Interviewer: The target is single-stranded DNA-binding protein from Pedobacter: MKNSKNSLQLVGFAGSDPKIFNLESGKRMAKLSIAVNDSYRDSEGKSKTHWFDLIFWNNKMSLVEDIVKKGTKFSIKGSLTTQTFTDKDQKTVTKTAIVVNHLEIVSPEQEEE

The starting minibinder is: MEEAEELIEEFLEARLKDGGDFMEPFAEASEALWALLEQAEEEGDEEELRRAKRYADRLNDRYDAWLEENEAEED

This is the structural model for those sequences.
């Protein structure tokens, strides 16, 4: 995946069970949260965990299942989106998601840097 | 979710005059689709769910076609 105006990379762990829909064609898609620990540590040595929603389309589904089953760290590259709804109170609600283009399992030993 | 459906239809019917800005509008349509799927499931409305899944199939086909033409990634 090369040079789009909207490209990002995250490394983290699956934060929940994936939500999977089976499409009428027999293809699948999933939504899964990634938990990303902040690399910055405050003066007390504490870091924060950030949660992002990931959307996976059919061509990534076998890897998604592997990641959830193994509970291992994984890397994604994808495109960020925000979506705005109007709720029943006429208020704007904004949600953020990432459509994943590339998915890779990260070995603990590969994290030496 | 009338707003979500409109976003998806606009994407699917748009004549993409690329320049290559496929991923941002596709990502927006993907999230809108997820909103439709989740709402239909929560309401137990099978017709709405089936309709949303047909949108999902069309989006997946558009994405697969784009990947084949623009970024042949490993499988």
């Amino acid at each position: 995946m090369k040079n789009s105006k909207n490209s990002l990379q995250l490394v983290g762990f699956a934060g929940s069970d994936p939500k999977i829909f089976n499409l009428e064609s027999g293809k699948r898609m999933a939504k899964l949260s990634i938990a990303v620990n902040d690399s910055y540590r405050d003066s007390e040595g504490k870091s924060k965990t950030h949660w992002f929603d990931l959307i996976f389309w059919n061509n990534k589904m076998s890897l998604v299942e592997d990641i959830v089953k193994k509970g291992t760290k994984f890397s994604i590259k994808g495109s960020l989106t925000t979506q705005t709804f109007t709720d029943k109170d006429q208020k704007t609600v904004t949600k953020t998601a990432i459509v994943v283009n590339h998915l890779e399992i990260v070995s603990p030993e590969q994290e030496e840097e | 979710m009338e707003e979500a459906e409109e976003l998806i239809e606009e994407f699917l019917e748009a004549r993409l005059k690329d320049g290559g800005d496929f991923m941002e509008p596709f990502a927006e349509a993907s999230e809108a689709l997820w909103a439709l799927l989740e709402q239909a499931e929560e309401e137990g409305d099978e017709e709405e769910l089936r309709r949303a899944k047909r949108y999902a199939d069309r989006l997946n086909d558009r994405y697969d076609a784009w990947l084949e033409e623009n970024e042949a990634e490993e499988d």

All structures and binding outcomes here are computed predictions, not assay results.

What does E28D+A35I do to the binder?

Designer: Glu28 grazes target Thr81 and Gln83, and Ala35 rests against target Phe85. The pair is predicted to improve binding, so this design becomes the template for further mutations. Asp28 hydrogen-bonds to Thr81 and Gln83, while Ile35 also reaches target Lys95. Either could be responsible.

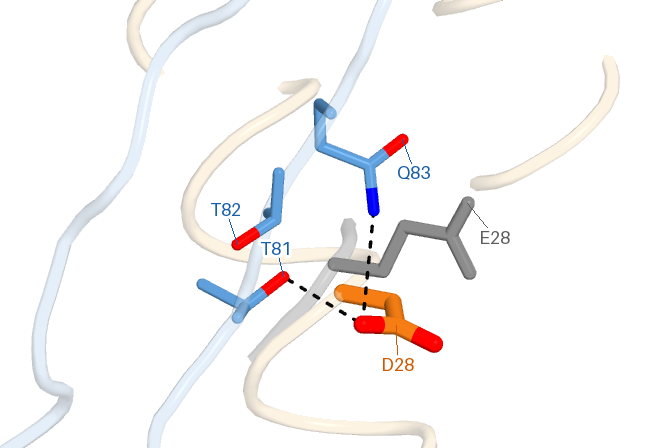
E28D is shown with the old side chain gray, the new one orange, and target Thr81, Thr82 and Gln83 blue. In every panel, a dashed line is a polar contact in that particular model; some don't hold up in repeat predictions, and the text doesn't count them.

Interviewer: What about D28H+D57V?

Designer: Asp28 makes those hydrogen bonds, while Asp57 grips the target's Leu23–Ser25 loop. The predicted effect is neutral, and the template stays. His28 keeps the bonds, but Val57 nearly lets go of the loop, suggesting that grip is dispensable or offset elsewhere.

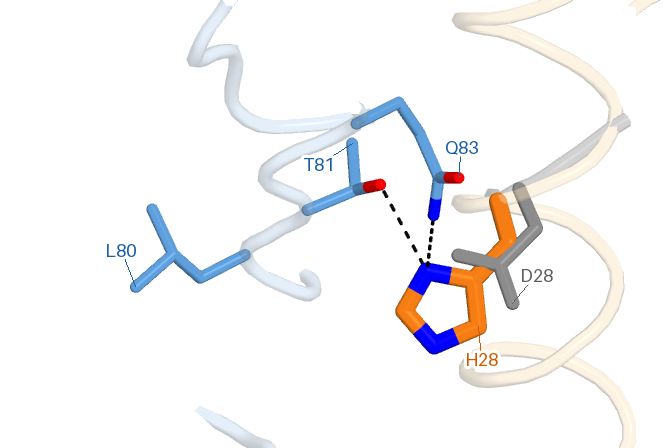
D28H appears with target Leu80, Thr81 and Gln83.

Interviewer: And E3H+Q39N?

Designer: Glu3, in the first helix, touches target Phe85, and Gln39 has no lasting contact. The pair is predicted to be tolerated, without replacing the template. Neither new residue engages the target, so Glu3's contact probably matters little.

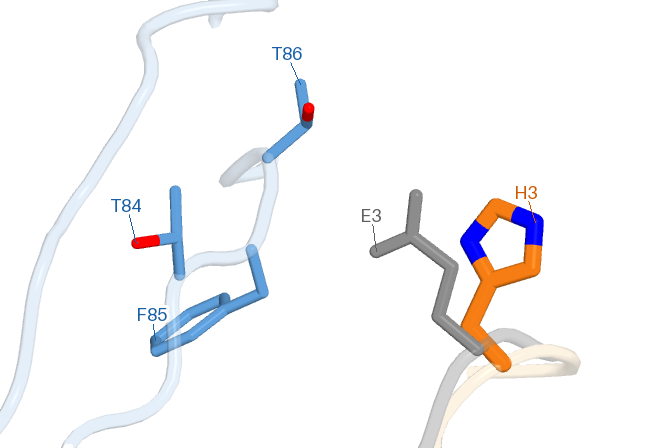
E3H is drawn with target Thr84, Phe85 and Thr86.

Interviewer: How does E31A+I35E fare?

Designer: Glu31 lies against target Thr81, Gln83 and Lys95, and Ile35 against Phe85 and Lys95. The design is level by the score and is set aside. Ala31 retains only Gln83, while Glu35 adds a salt bridge to Lys95, perhaps balancing the loss.

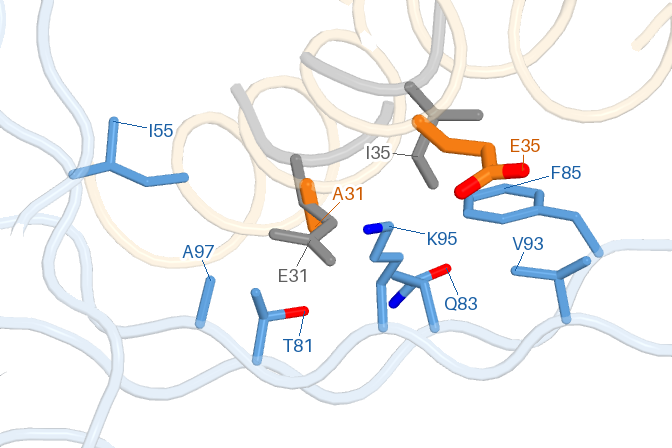
E31A+I35E is shown with target residues including Thr81, Gln83, Phase85 and Lys95.

Interviewer: What happens with R50Y+D57E?

Designer: In the third helix, Arg50 brushes target Glu24 and Asp57 holds the same loop. Predicted binding is about unchanged, so the template stands. Tyr50 leans on Glu24 to no evident benefit, and Glu57 reproduces aspartate's hydrogen bonds.

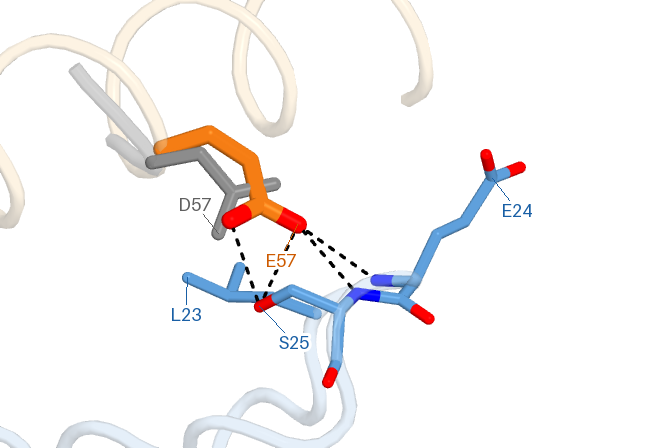
D57E appears beside target Leu23, Glu24 and Ser25.

Interviewer: And M23N+E31L?

Designer: Met23 touches target Ser79 and Asn101, and Glu31 touches target Thr81, Gln83 and Lys95. This design is superior by the score and becomes the template. Asn23 largely withdraws, while Leu31 keeps glutamate's partners and adds target Ile55, Thr82, Thr96 and Ala97. A nonpolar side chain plausibly suits these strands better than a charge, though the mutations are not separated.

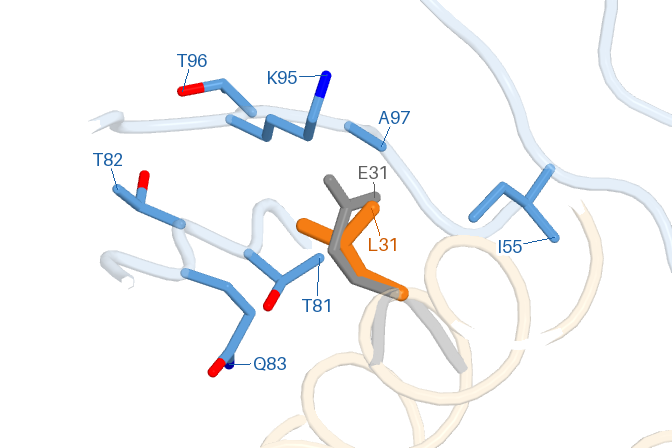
E31L is drawn among target Ile55, Thr81–Gln83 and Lys95–Ala97.

Interviewer: What does F26L+Y63W do?

Designer: Phe26 and Tyr63 both lie against target Trp57, and Phe26 also meets target Val99. The pair is predicted to impair binding and is dropped. Leu26 loses Val99 and Trp63 finds no stable contact, so the packing around Trp57 probably depends on shape as well as hydrophobicity.

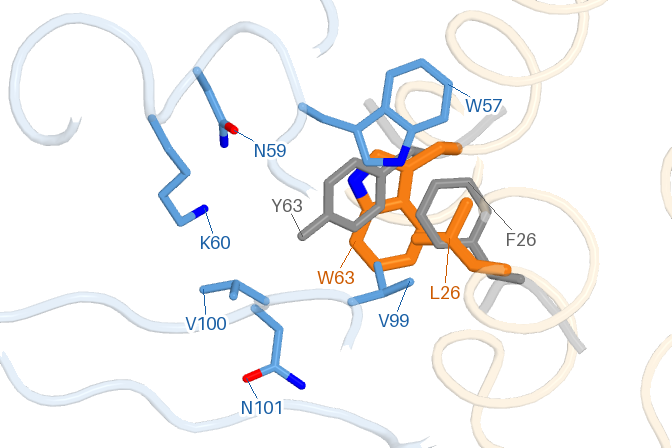
F26L+Y63W appears with target residues including Trp57, Lys60 and Val99.

Interviewer: How about K53T+D57F?

Designer: Lys53 hydrogen-bonds to the backbone of target Asn22, and Asp57 to target Glu24 and Ser25. The predicted effect is negligible, leaving the template in place. Thr53 meets target Phe21 and Glu24, and Phe57 rests on Ser25. Packing may substitute for the lost bonds.

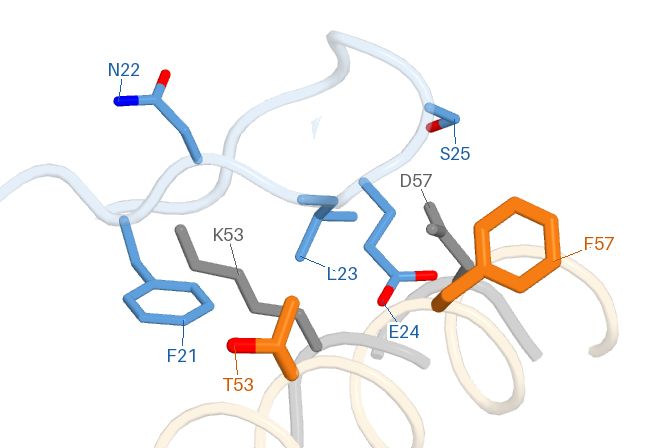
K53T+D57F is shown along target Phe21–Ser25.

Interviewer: And F26M+A27Q?

Designer: Phe26 contacts target Trp57 and Val99, while Ala27 sits against target Thr81 and Val99. The design is inferior by the score and is discarded. Gln27 gains a hydrogen bond to target Ser79, but Met26 disengages. Losing the aromatic ring is again a plausible cause.

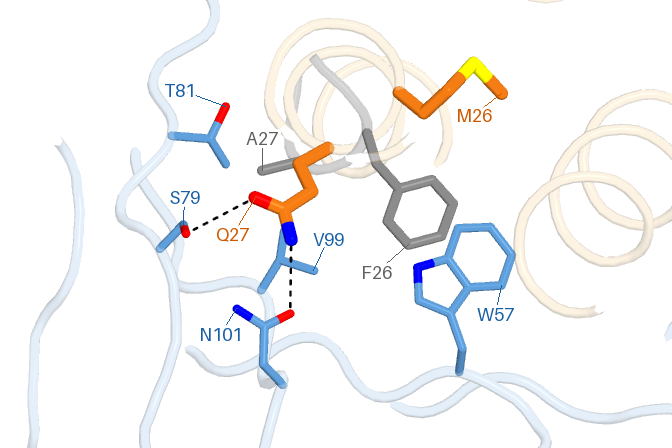
F26M+A27Q is drawn with target residues including Trp57, Ser79 and Val99.

Interviewer: What comes of D28E+N60S?

Designer: Asp28 hydrogen-bonds to target Thr81, and Asn60 touches target Trp57. The pair is predicted to be tolerated, and the template stays. Glu28 loses its bond, while Ser60 gains one to target Lys27, as does binder Tyr63 to target Lys60. These changes may cancel.

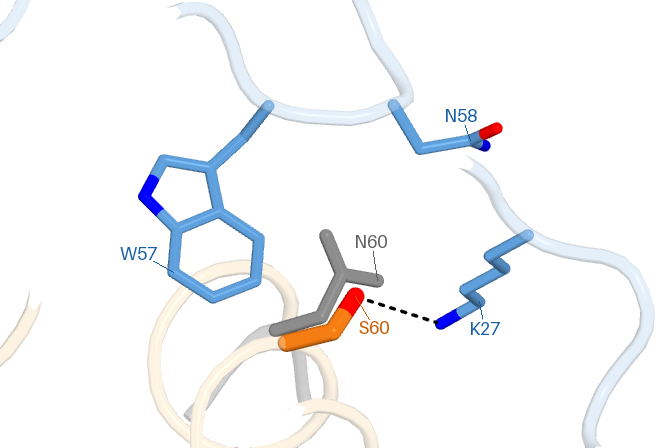
N60S appears with target Lys27, Trp57 and Asn58.

Interviewer: And N60S+E74R?

Designer: Asn60 touches target Trp57, and Glu74, in the binder's tail, skims target Met1. The predicted effect is positive, making this the template. The bonds to target Lys27 and Lys60 reappear, now with binder Asp28 retained, which may explain the gain. Arg74 has no lasting contact, but could still contribute.

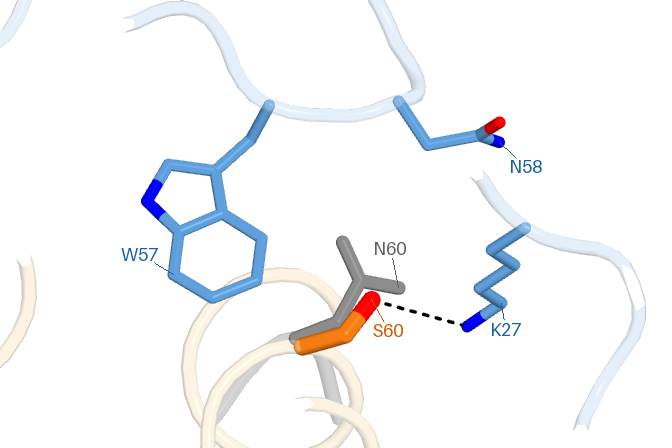
N60S is shown beside target Lys27, Trp57 and Asn58.

Interviewer: What about Y63G+R74N?

Designer: Tyr63 engages target Trp57 and Lys60, while Arg74 has no target partner. The pair is predicted to be damaging and is not kept. Neither replacement holds the target. Glycine removes the ring and its hydrogen bond, and may also loosen the helix.

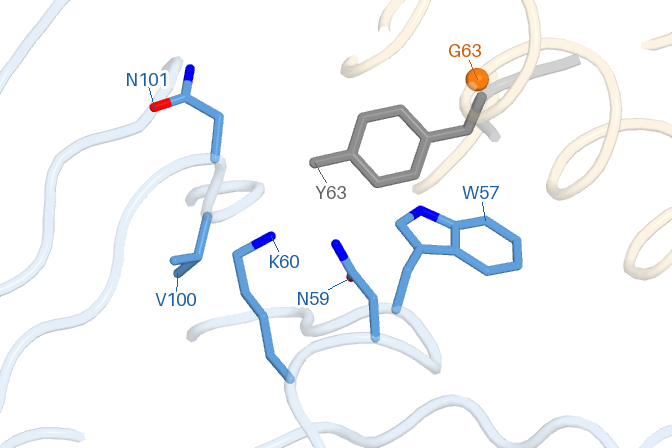
Y63G is drawn with target residues including Trp57 and Lys60.

Interviewer: How does D18E+G20D fare?

Designer: Both sit in a binder loop without lasting target contacts. The design is far inferior by the score, so the template stands. The new residues also stay clear, yet binder Met1, Glu3 and Ala4 lose target Phe85. Local contacts don't explain this; perhaps glycine permits a turn that positions the first helix.

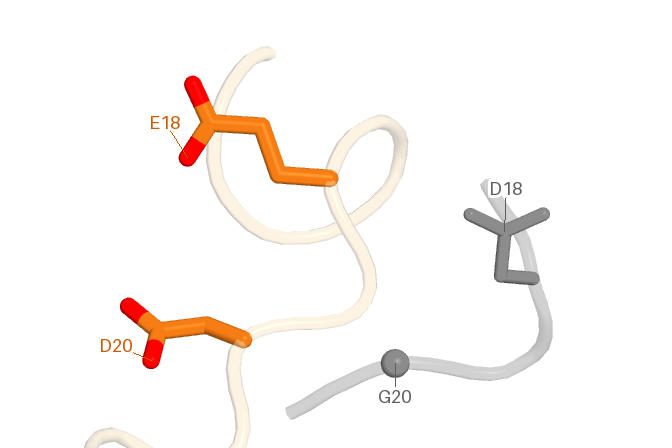
D18E+G20D is shown with the old binder laid onto the new pose and no target residue near enough to draw.

Interviewer: And D28Y+A32I?

Designer: Asp28 hydrogen-bonds to target Thr81 and Gln83, and Ala32 touches target Phe85. The predicted effect is negative, and both are dropped. Tyr28 loses the bonds, Ile32 shifts to Gln83, and the binder's N-terminus leaves Phe85. The added bulk may disturb how the helix sits.

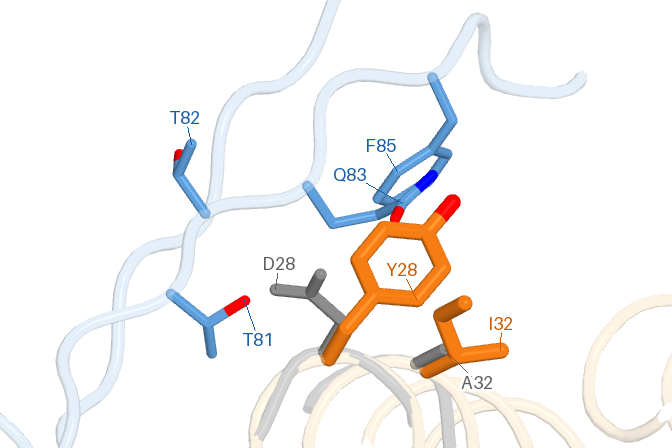
D28Y+A32I appears with target Thr81, Thr82, Gln83 and Phe85.

Interviewer: What does W34F+E38D do?

Designer: Trp34 spans target Lys19, Phe21, Met29, Ala30, Lys31 and Ile55, while Glu38 touches Phe21 and pairs with Lys31. The mutations are predicted to impair binding and are left out. Phe34 loses Lys19, and Asp38 bridges both lysines but leaves Phe21. The smaller side chains probably fill this patch less well.

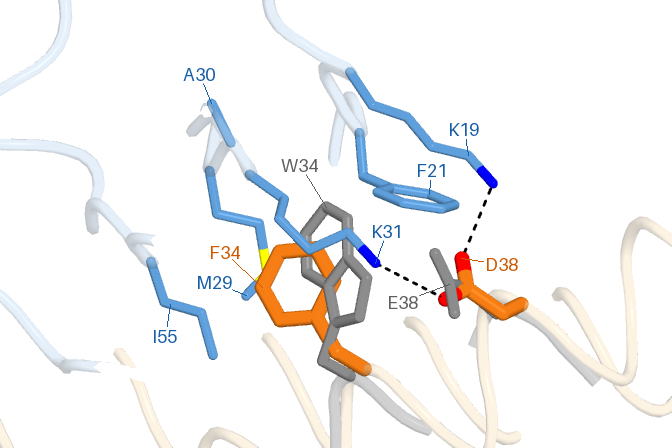
W34F+E38D is drawn with target residues including Lys19, Phe21 and Lys31.

Interviewer: How about E46T+L67E?

Designer: Glu46 has no stable target contact, and Leu67 only grazes target Asn59. By the score, the design is inferior, and the template stays. Thr46 remains unengaged and Glu67 gains a hydrogen bond to Asn59, so the contacts leave the decline unexplained.

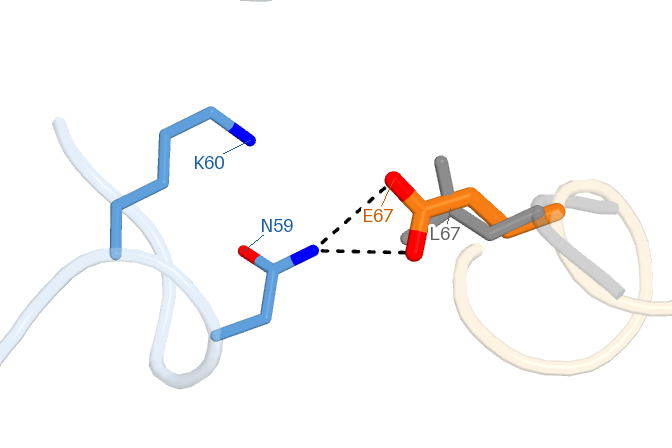
L67E appears beside target Asn59 and Lys60.

Interviewer: And L37E+D57G?

Designer: Leu37 rests on target Phe21, and Asp57 holds the target's Leu23–Ser25 loop. The pair is predicted to be severely damaging and is rejected. Glu37 keeps Phe21 and adds a salt bridge to target Lys31, but Gly57 nearly releases the loop, and the second helix loses some packing at target Ile55, Phe85 and Val99. Since valine and phenylalanine are tolerated at 57, lost hydrogen bonds seem insufficient to explain it. Glycine's flexibility or the new charge beside Phe21 may be responsible.

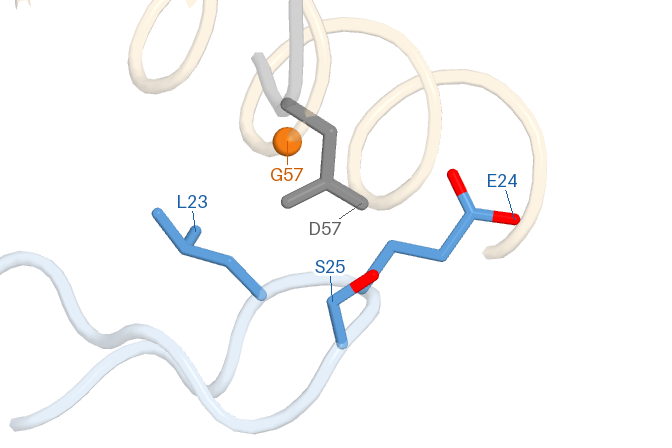
D57G is shown with target Leu23, Glu24 and Ser25.

Interviewer: Which design is best overall?

Designer: The template carrying M23N+E28D+E31L+A35I+N60S+E74R is far superior to the start by the score, with a confidently predicted interface. Its sequence is: MEEAEELIEEFLEARLKDGGDFNEPFADASLALWILLEQAEEEGDEEELRRAKRYADRLSDRYDAWLEENEAERD

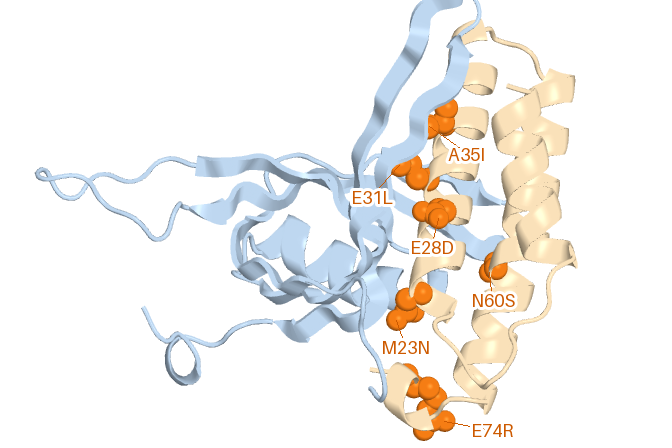
The whole complex shows the target pale blue and the binder pale orange, with side chains changed from the start as orange spheres.

Interviewer: What does this target want from a binder?

Designer: The predictions favor a nonpolar face on the second helix against the target's strands: Leu31 near target Ile55 and Ala97, and a large Trp34 with Leu37 at target Phe21. They also favor binder Phe26 and Tyr63 around target Trp57. At the edges, short polar residues fit, with Asp28 bonding to target Thr81 and Gln83 and Ser60 to target Lys27, while binder Glu38, Glu41, Asp61 and Asp64 pair with target lysines. Binder position 57 accepts varied side chains.

Because the mutations come in pairs, individual blame is uncertain. Still, the predictions disfavor designs that replace the binder's interface aromatics, add bulk at both 28 and 32, put glycine at 57 or 63, introduce glutamate at 37 or 67, or alter the loop at Asp18 and Gly20.